Client: My target is macrophage migration inhibitory factor: MPTFTVCTNVCRDSMPDTLLSDLTKLLAKATGKPAEYIAIHIMPDQMMSFGDSTDPCAVCSLSSIGKIGGPQNKSYSKLLCDYLTKQMNIPANRVYINFHDLNPANVGWNGSTFA

My starting nanobody, numbered sequentially along its chain, is: EVQLVESGGGVVQPGGSLRLSCAASGFTFSKYWMEWVRQAPGKGPEWVSSIDDDSDLKLYADSVKGRFTISRDNSKNTLYLQMNSLRPEDTALYYCARGYSFDDPDKYDDFEYSSQGTLVTVSS

Computed backbone of the complex, before any changes:
Amino acid sequence: MPTFTVCTNVCRDSMPDTLLSDLTKLLAKATGKPAEYIAIHIMPDQMMSFGDSTDPCAVCSLSSIGKIGGPQNKSYSKLLCDYLTKQMNIPANRVYINFHDLNPANVGWNGSTFA
Amino acid sequence: EVQLVESGGGVVQPGGSLRLSCAASGFTFSKYWMEWVRQAPGKGPEWVSSIDDDSDLKLYADSVKGRFTISRDNSKNTLYLQMNSLRPEDTALYYCARGYSFDDPDKYDDFEYSSQGTLVTVSS
Repeated sequence: MPTFTVCTNVCRDSMPDTLLSDLTKLLAKATGKPAEYIAIHIMPDQMMSFGDSTDPCAVCSLSSIGKIGGPQNKSYSKLLCDYLTKQMNIPANRVYINFHDLNPANVGWNGSTFA
Repeated sequence: EVQLVESGGGVVQPGGSLRLSCAASGFTFSKYWMEWVRQAPGKGPEWVSSIDDDSDLKLYADSVKGRFTISRDNSKNTLYLQMNSLRPEDTALYYCARGYSFDDPDKYDDFEYSSQGTLVTVSS
């Protein structure tokens, strides 16, 4: 069930062709969740500011049923920020990642929930 | 003690190829992402490429995409960089670095790399 979203003012043309597959593999390894249940959503070219600046930035979220917690989130933050810096030239200090631990009853999939 | 020893550099003409090697010891090589970094004369360090622990994920800087290929052999504790279609701007000291490990993310040592590197010079 993990979902990862990136909202950024970086142009789509600046993104690697492998972006979606890279993030899927990265999150499957980091969360231990099957790749077929991972969803990635990238919103490039957005009107954004961070600290009253329009320099490259990103606002992200990682939602999962479990596998969200203090030590794990620190690991996710490091891994995802490194990727965004290396592949999109977004400095890590201009990235927020919101982490959400979801109740299985509150996640719908395939006409039902994970409850 | 972590040790990384690079080799395979040399002088090559534009359009040529080189294969760099990095021999690793003093840590569990197969648990770590590995990276190549280069430093041209008078410039700061530039990240070139990364490879995860089992070669499933390979990342490249835009300046080298399509020309360089990173690989590793965990049975030999060795990291490789195949460099094709070399250009004068690829001239730099190349060194490898130990990157991220899922087993110990707080012990991730940015730029934990050898003191030597291997020199690549691309000139006619």

Consultant: All structures and binding outcomes here are computed predictions, not measurements.

Client: Would ordering histidine in place of Leu57 and glutamine in place of Pro105 give me a better binder?

Consultant: No, a far worse one is predicted. Leu57 rests against target Asp22, and Pro105 grazes target Ser75. With both edits, the nanobody has no reliable placement, so contacts cannot tell us which is responsible.

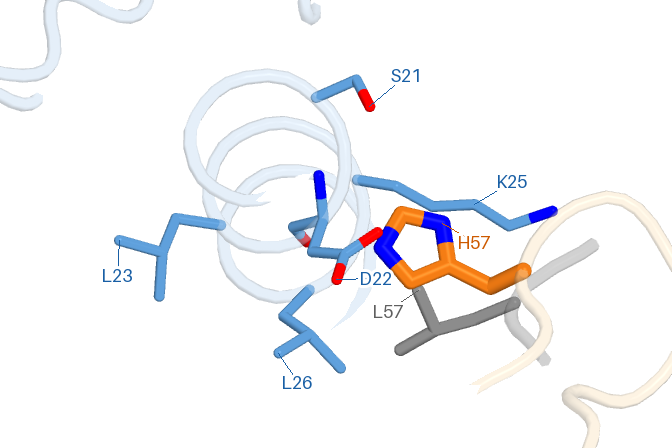
Histidine in place of Leu57, with the old side chain gray, the new one orange, and target residues, including Asp22, Lys25 and Leu26, blue. In every panel, a dashed line is a polar contact in that particular model; the text counts only contacts that most of the models share.

Client: Is tyrosine in place of Phe102 tolerated without loss of affinity?

Consultant: Yes, and predicted affinity even improves, making this the parent for the next round. Phenylalanine lies against target Lys29, Ala30 and Leu79, and tyrosine keeps the first two. Its hydroxyl may suit the polar surroundings of the lysine, though no new hydrogen bond appears.

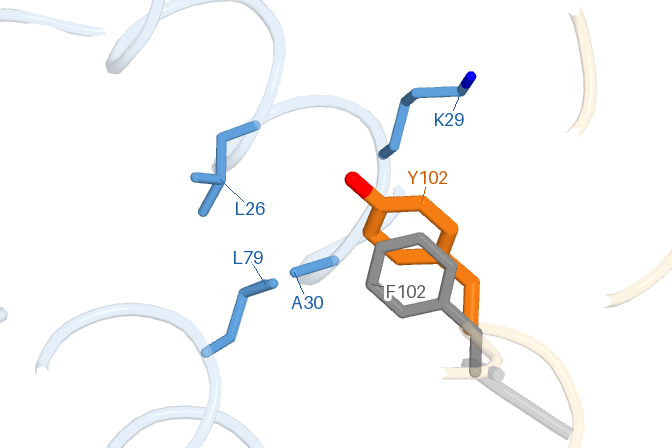
Tyrosine in place of Phe102, with target Lys29, Ala30 and Leu79.

Client: What's the effect of glutamine in place of both Tyr100 and Pro105?

Consultant: Positive, as modelled, and both edits join the parent. The old residues both touch target Ser75, the tyrosine with a hydrogen bond. Gln100 leans on target Lys78 instead, while Gln105 makes no lasting contact. Binder Asp56 also gains a salt bridge to target Lys29. Neither edit can take sole credit.

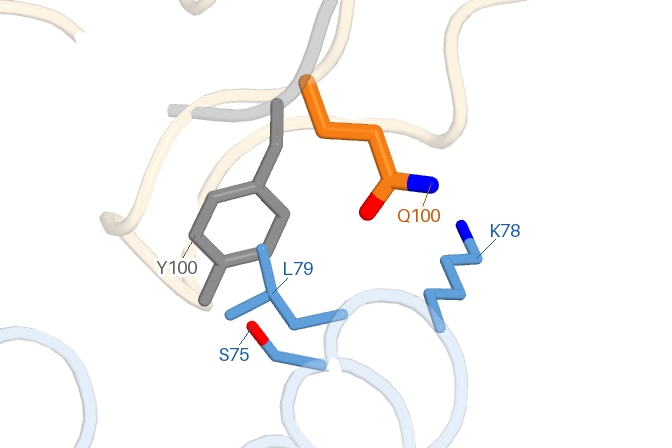
Glutamine in place of Tyr100, with target Ser75, Lys78 and Leu79.

Client: Does aspartate in place of Ser50 leave binding unchanged?

Consultant: No, predicted binding goes down. Serine's hydrogen bond to target Lys86 becomes a salt bridge, while binder Asp56 loses its bridge to target Lys29. Binder Glu35 already pairs with Lys86, so another acid may not repay the cost of shedding its water.

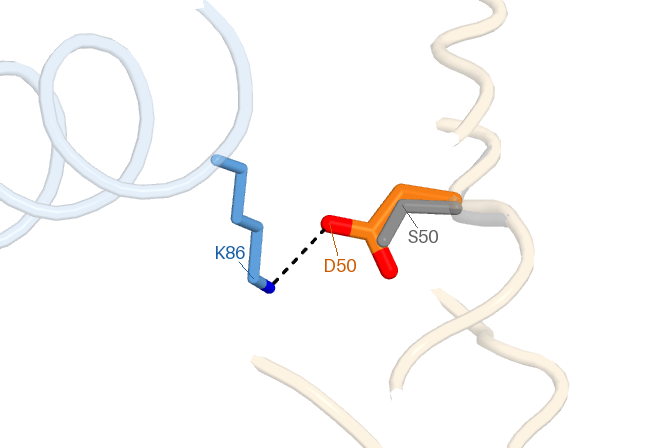
Aspartate in place of Ser50, with target Lys86.

Client: Would glutamate in place of Ser50 and tryptophan in place of Tyr108 give me a better binder?

Consultant: No, a worse one is expected. Glu50 forms a salt bridge with target Lys86 but sits near the like charge of target Asp82. Trp108 only brushes target Lys78, where tyrosine sits snugly. Either repulsion or looser packing could be responsible.

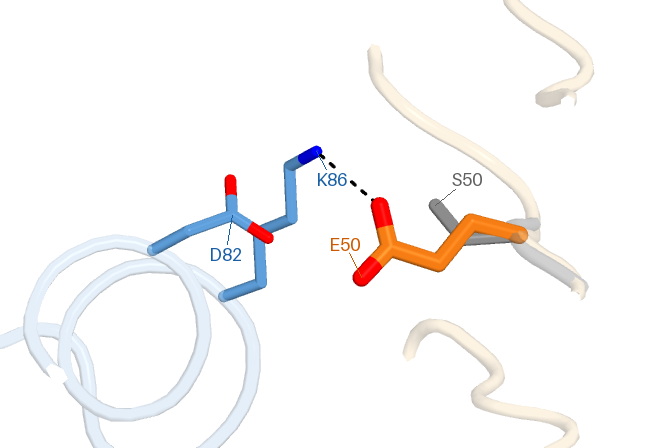
Glutamate in place of Ser50, with target Asp82 and Lys86.

Client: Is going back to phenylalanine in place of Tyr102 tolerated?

Consultant: No, predicted affinity falls sharply. In this parent, either ring meets target Lys29, Ala30 and Leu79, but with phenylalanine, binder Asp56 loses its hold on Lys29. The hydroxyl may help organize that neighborhood.

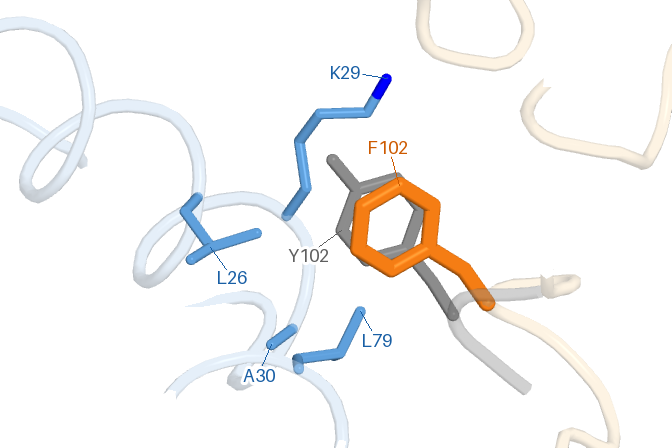
Phenylalanine in place of Tyr102, with target Lys29, Ala30 and Leu79.

Client: What's the effect of serine in place of Asp56?

Consultant: Neutral, by prediction, so the parent keeps aspartate. Packing and a salt bridge with target Lys29 give way to a backbone hydrogen bond with target Lys25, and binder Tyr60 gains one with target Gln87. The gains may offset the loss.

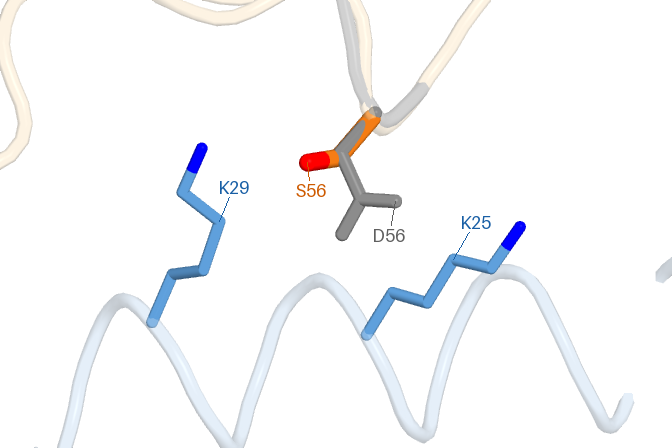
Serine in place of Asp56, with target Lys25 and Lys29.

Client: Do valine in place of Leu59 and glutamate in place of Asp104 leave binding unchanged?

Consultant: No, computed binding goes down. Position 59 still touches target Tyr83 and Gln87, and position 104 still touches target Gln72. Shorter valine might fit less closely, but the contacts don't explain the drop.

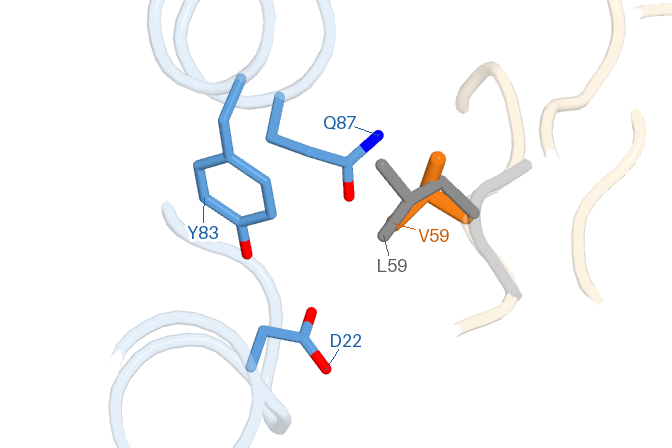
Valine in place of Leu59, with target Tyr83 and Gln87.

Client: Would ordering leucine in place of Gln100 and asparagine in place of Asp109 improve on what I have?

Consultant: Yes, a better binder is predicted, and it becomes the parent. Gln100 meets only target Lys78, whereas leucine also reaches Leu79 and Asp82. Position 109 has no persistent contact either way, and binder Asp56 loses its salt bridge. Broader nonpolar packing along the target helix is the likely gain, though the edits aren't separated.

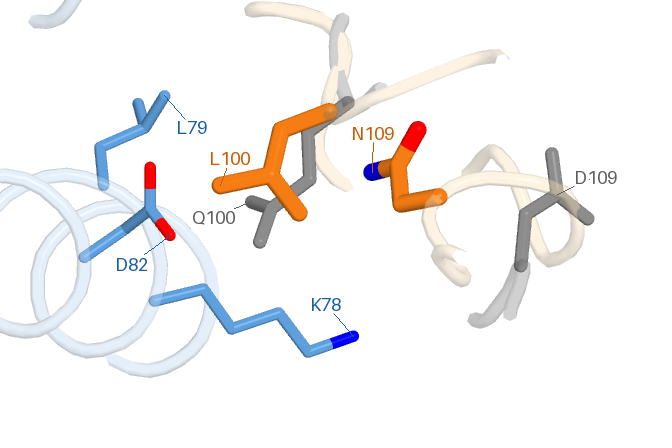
Leucine in place of Gln100 and asparagine in place of Asp109, with target Lys78, Leu79 and Asp82.

Client: Are tyrosine in place of Leu57 and methionine in place of Leu59 tolerated?

Consultant: No, much of the predicted affinity is lost. In the parent, Leu57 nestles against target Asp22, Lys25 and Leu26, and Leu59 against target Tyr83 and Gln87. The edited nanobody cannot be placed with confidence, perhaps because bulkier or longer side chains don't fit there.

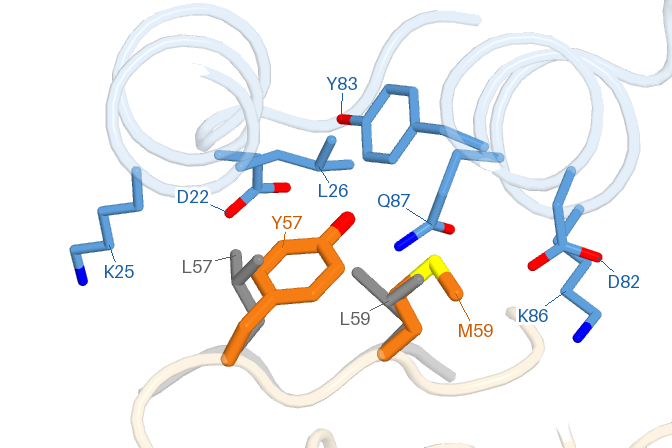
Tyrosine in place of Leu57 and methionine in place of Leu59, with target Asp22, Leu26, Tyr83 and Gln87.

Client: What's the effect of lysine in place of Tyr102 and glutamate in place of Asp104?

Consultant: Strongly negative, as modelled. The ring's packing disappears, and Lys102 puts a positive charge beside target Lys29, which probably repels it. Glu104 also only skims target Pro71 and Gln72, where aspartate makes fuller contact.

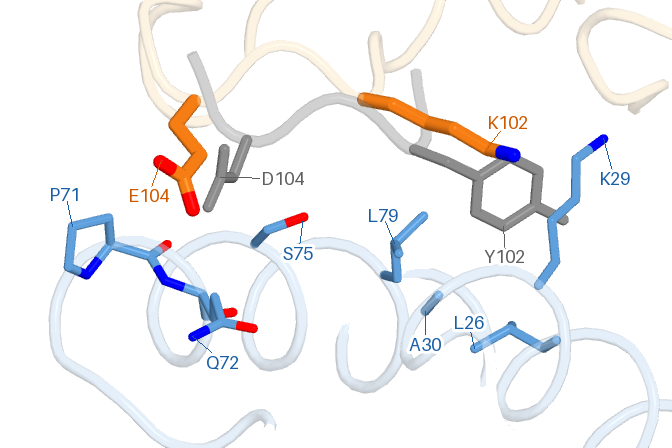
Lysine in place of Tyr102 and glutamate in place of Asp104, with target Lys29, Pro71 and Gln72.

Client: Does glutamate in place of Asp52 leave binding unchanged?

Consultant: No, predicted binding drops steeply. Both acids form a salt bridge with target Lys29, so the contacts offer no explanation. The extra methylene may strain a closely spaced cluster of binder acids.

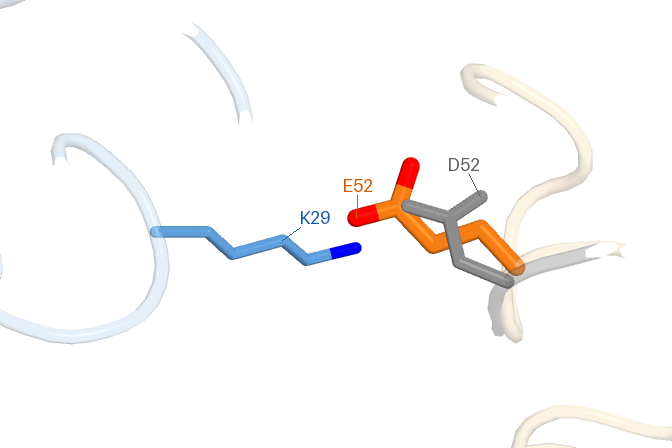
Glutamate in place of Asp52, with target Lys29.

Client: Would glutamine in place of Tyr102 and phenylalanine in place of Asp104 give me a better binder?

Consultant: No, a much worse one is expected. Gln102 keeps none of tyrosine's steady contacts. Position 104 shifts from target Pro71 and Gln72 to Ala30 and Ser75, and binder Leu100 loses target Asp82. The new ring apparently cannot make up for the missing one.

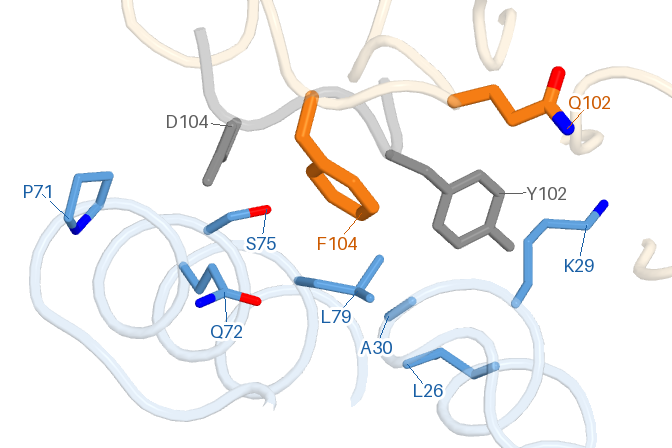
Glutamine in place of Tyr102 and phenylalanine in place of Asp104, with target Ala30, Gln72 and Ser75.

Client: Is threonine in place of Tyr102 tolerated?

Consultant: No, the predicted loss of affinity is large. Tyrosine spans target Lys29, Ala30 and Leu79, while threonine scarcely reaches Lys29 and seems too small for the patch. Binder Leu59 also loses target Gln87.

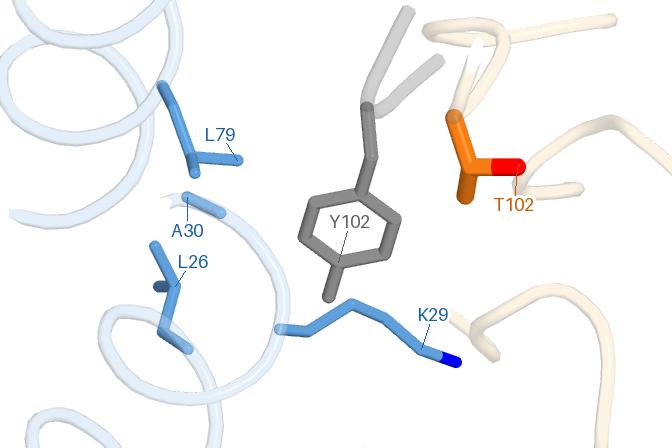
Threonine in place of Tyr102, with target Lys29, Ala30 and Leu79.

Client: What's the effect of asparagine in place of Leu59?

Consultant: Very negative, by prediction. Leucine lies against target Tyr83 and Gln87, but with asparagine no dependable binding arrangement emerges. The two are similar in size, which suggests that leucine's nonpolar surface matters.

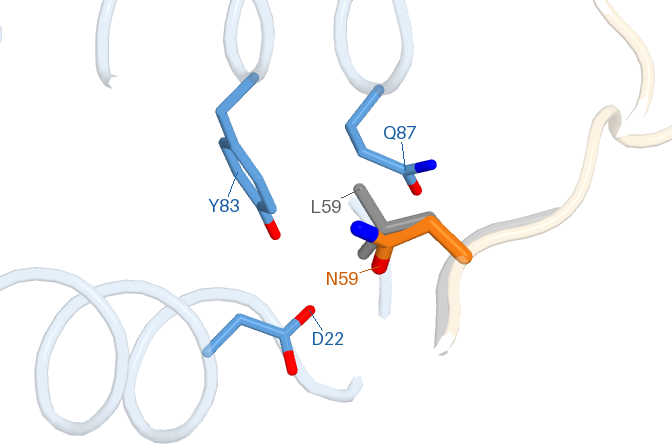
Asparagine in place of Leu59, with target Tyr83 and Gln87.

Client: Do serine in place of Asp52 and glycine in place of Asp54 leave binding unchanged?

Consultant: No, computed binding goes far down. Both salt bridges to target Lys29 vanish, neither replacement holds a contact, and the nanobody sits differently. Those acids probably help set its orientation.

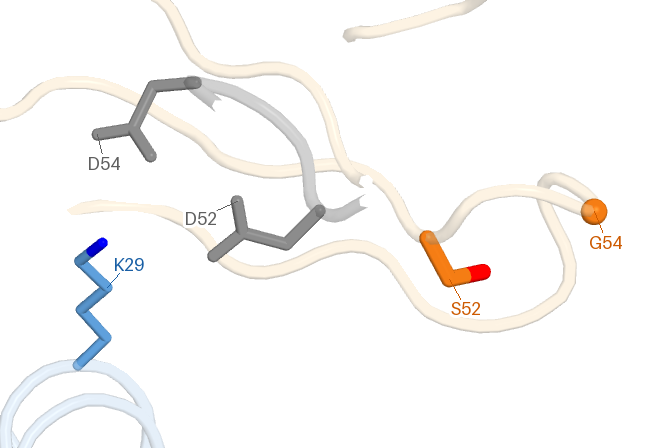
Serine in place of Asp52 and glycine in place of Asp54, with target Lys29.

Client: Would ordering glutamate in place of Asp56 and leucine in place of Tyr102 give me a better binder?

Consultant: No, a far worse one is predicted. Position 56 hardly touches the target with either acid. Leu102 retains target Lys29, Ala30 and Leu79, while binder Trp33 gains Leu79 and binder Leu100 loses target Asp82. These shifts don't clearly explain so large a drop, though the missing ring and hydroxyl are plausible causes.

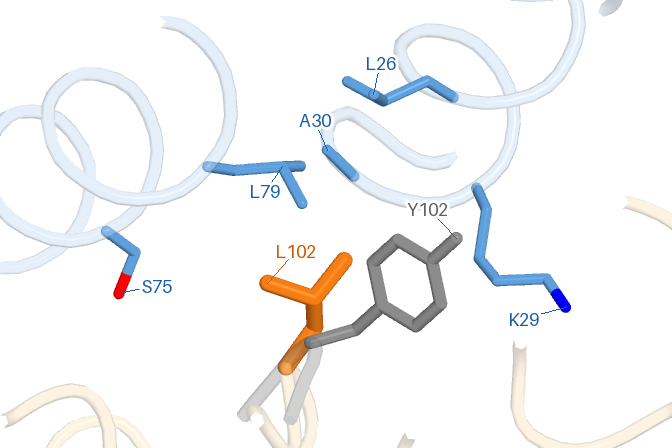
Leucine in place of Tyr102, with target Lys29, Ala30 and Leu79.

Client: Which design comes out best overall?

Consultant: The parent carrying Leu100, Tyr102, Gln105 and Asn109. It is predicted to bind far better than the start, with a confidently modelled interface: EVQLVESGGGVVQPGGSLRLSCAASGFTFSKYWMEWVRQAPGKGPEWVSSIDDDSDLKLYADSVKGRFTISRDNSKNTLYLQMNSLRPEDTALYYCARGLSYDDQDKYNDFEYSSQGTLVTVSS

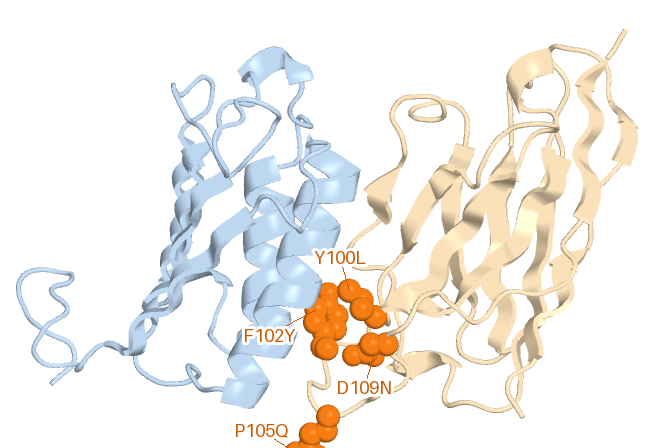
The final complex, with the target pale blue, the binder pale orange, and side chains that differ from the start as orange spheres.

Client: What does this target want from a binder?

Consultant: The predictions favor acids facing its lysines, combined with close packing on its helices. Binder Asp52, Asp53 and Asp54 pair with target Lys29, while the charge at binder position 56 looks dispensable. Target Lys86 is held by binder Glu35, Trp47 and a small, neutral Ser50. For packing, they favor leucines at binder positions 57, 59 and 100, and tyrosine at 102 across target Lys29, Ala30 and Leu79.

They argue against lengthening Asp52, removing it together with Asp54, adding an acid at 50, putting polar asparagine at 59, or replacing Tyr102, even with phenylalanine. Rings at 57 also look unfavorable, though they appear only alongside other edits.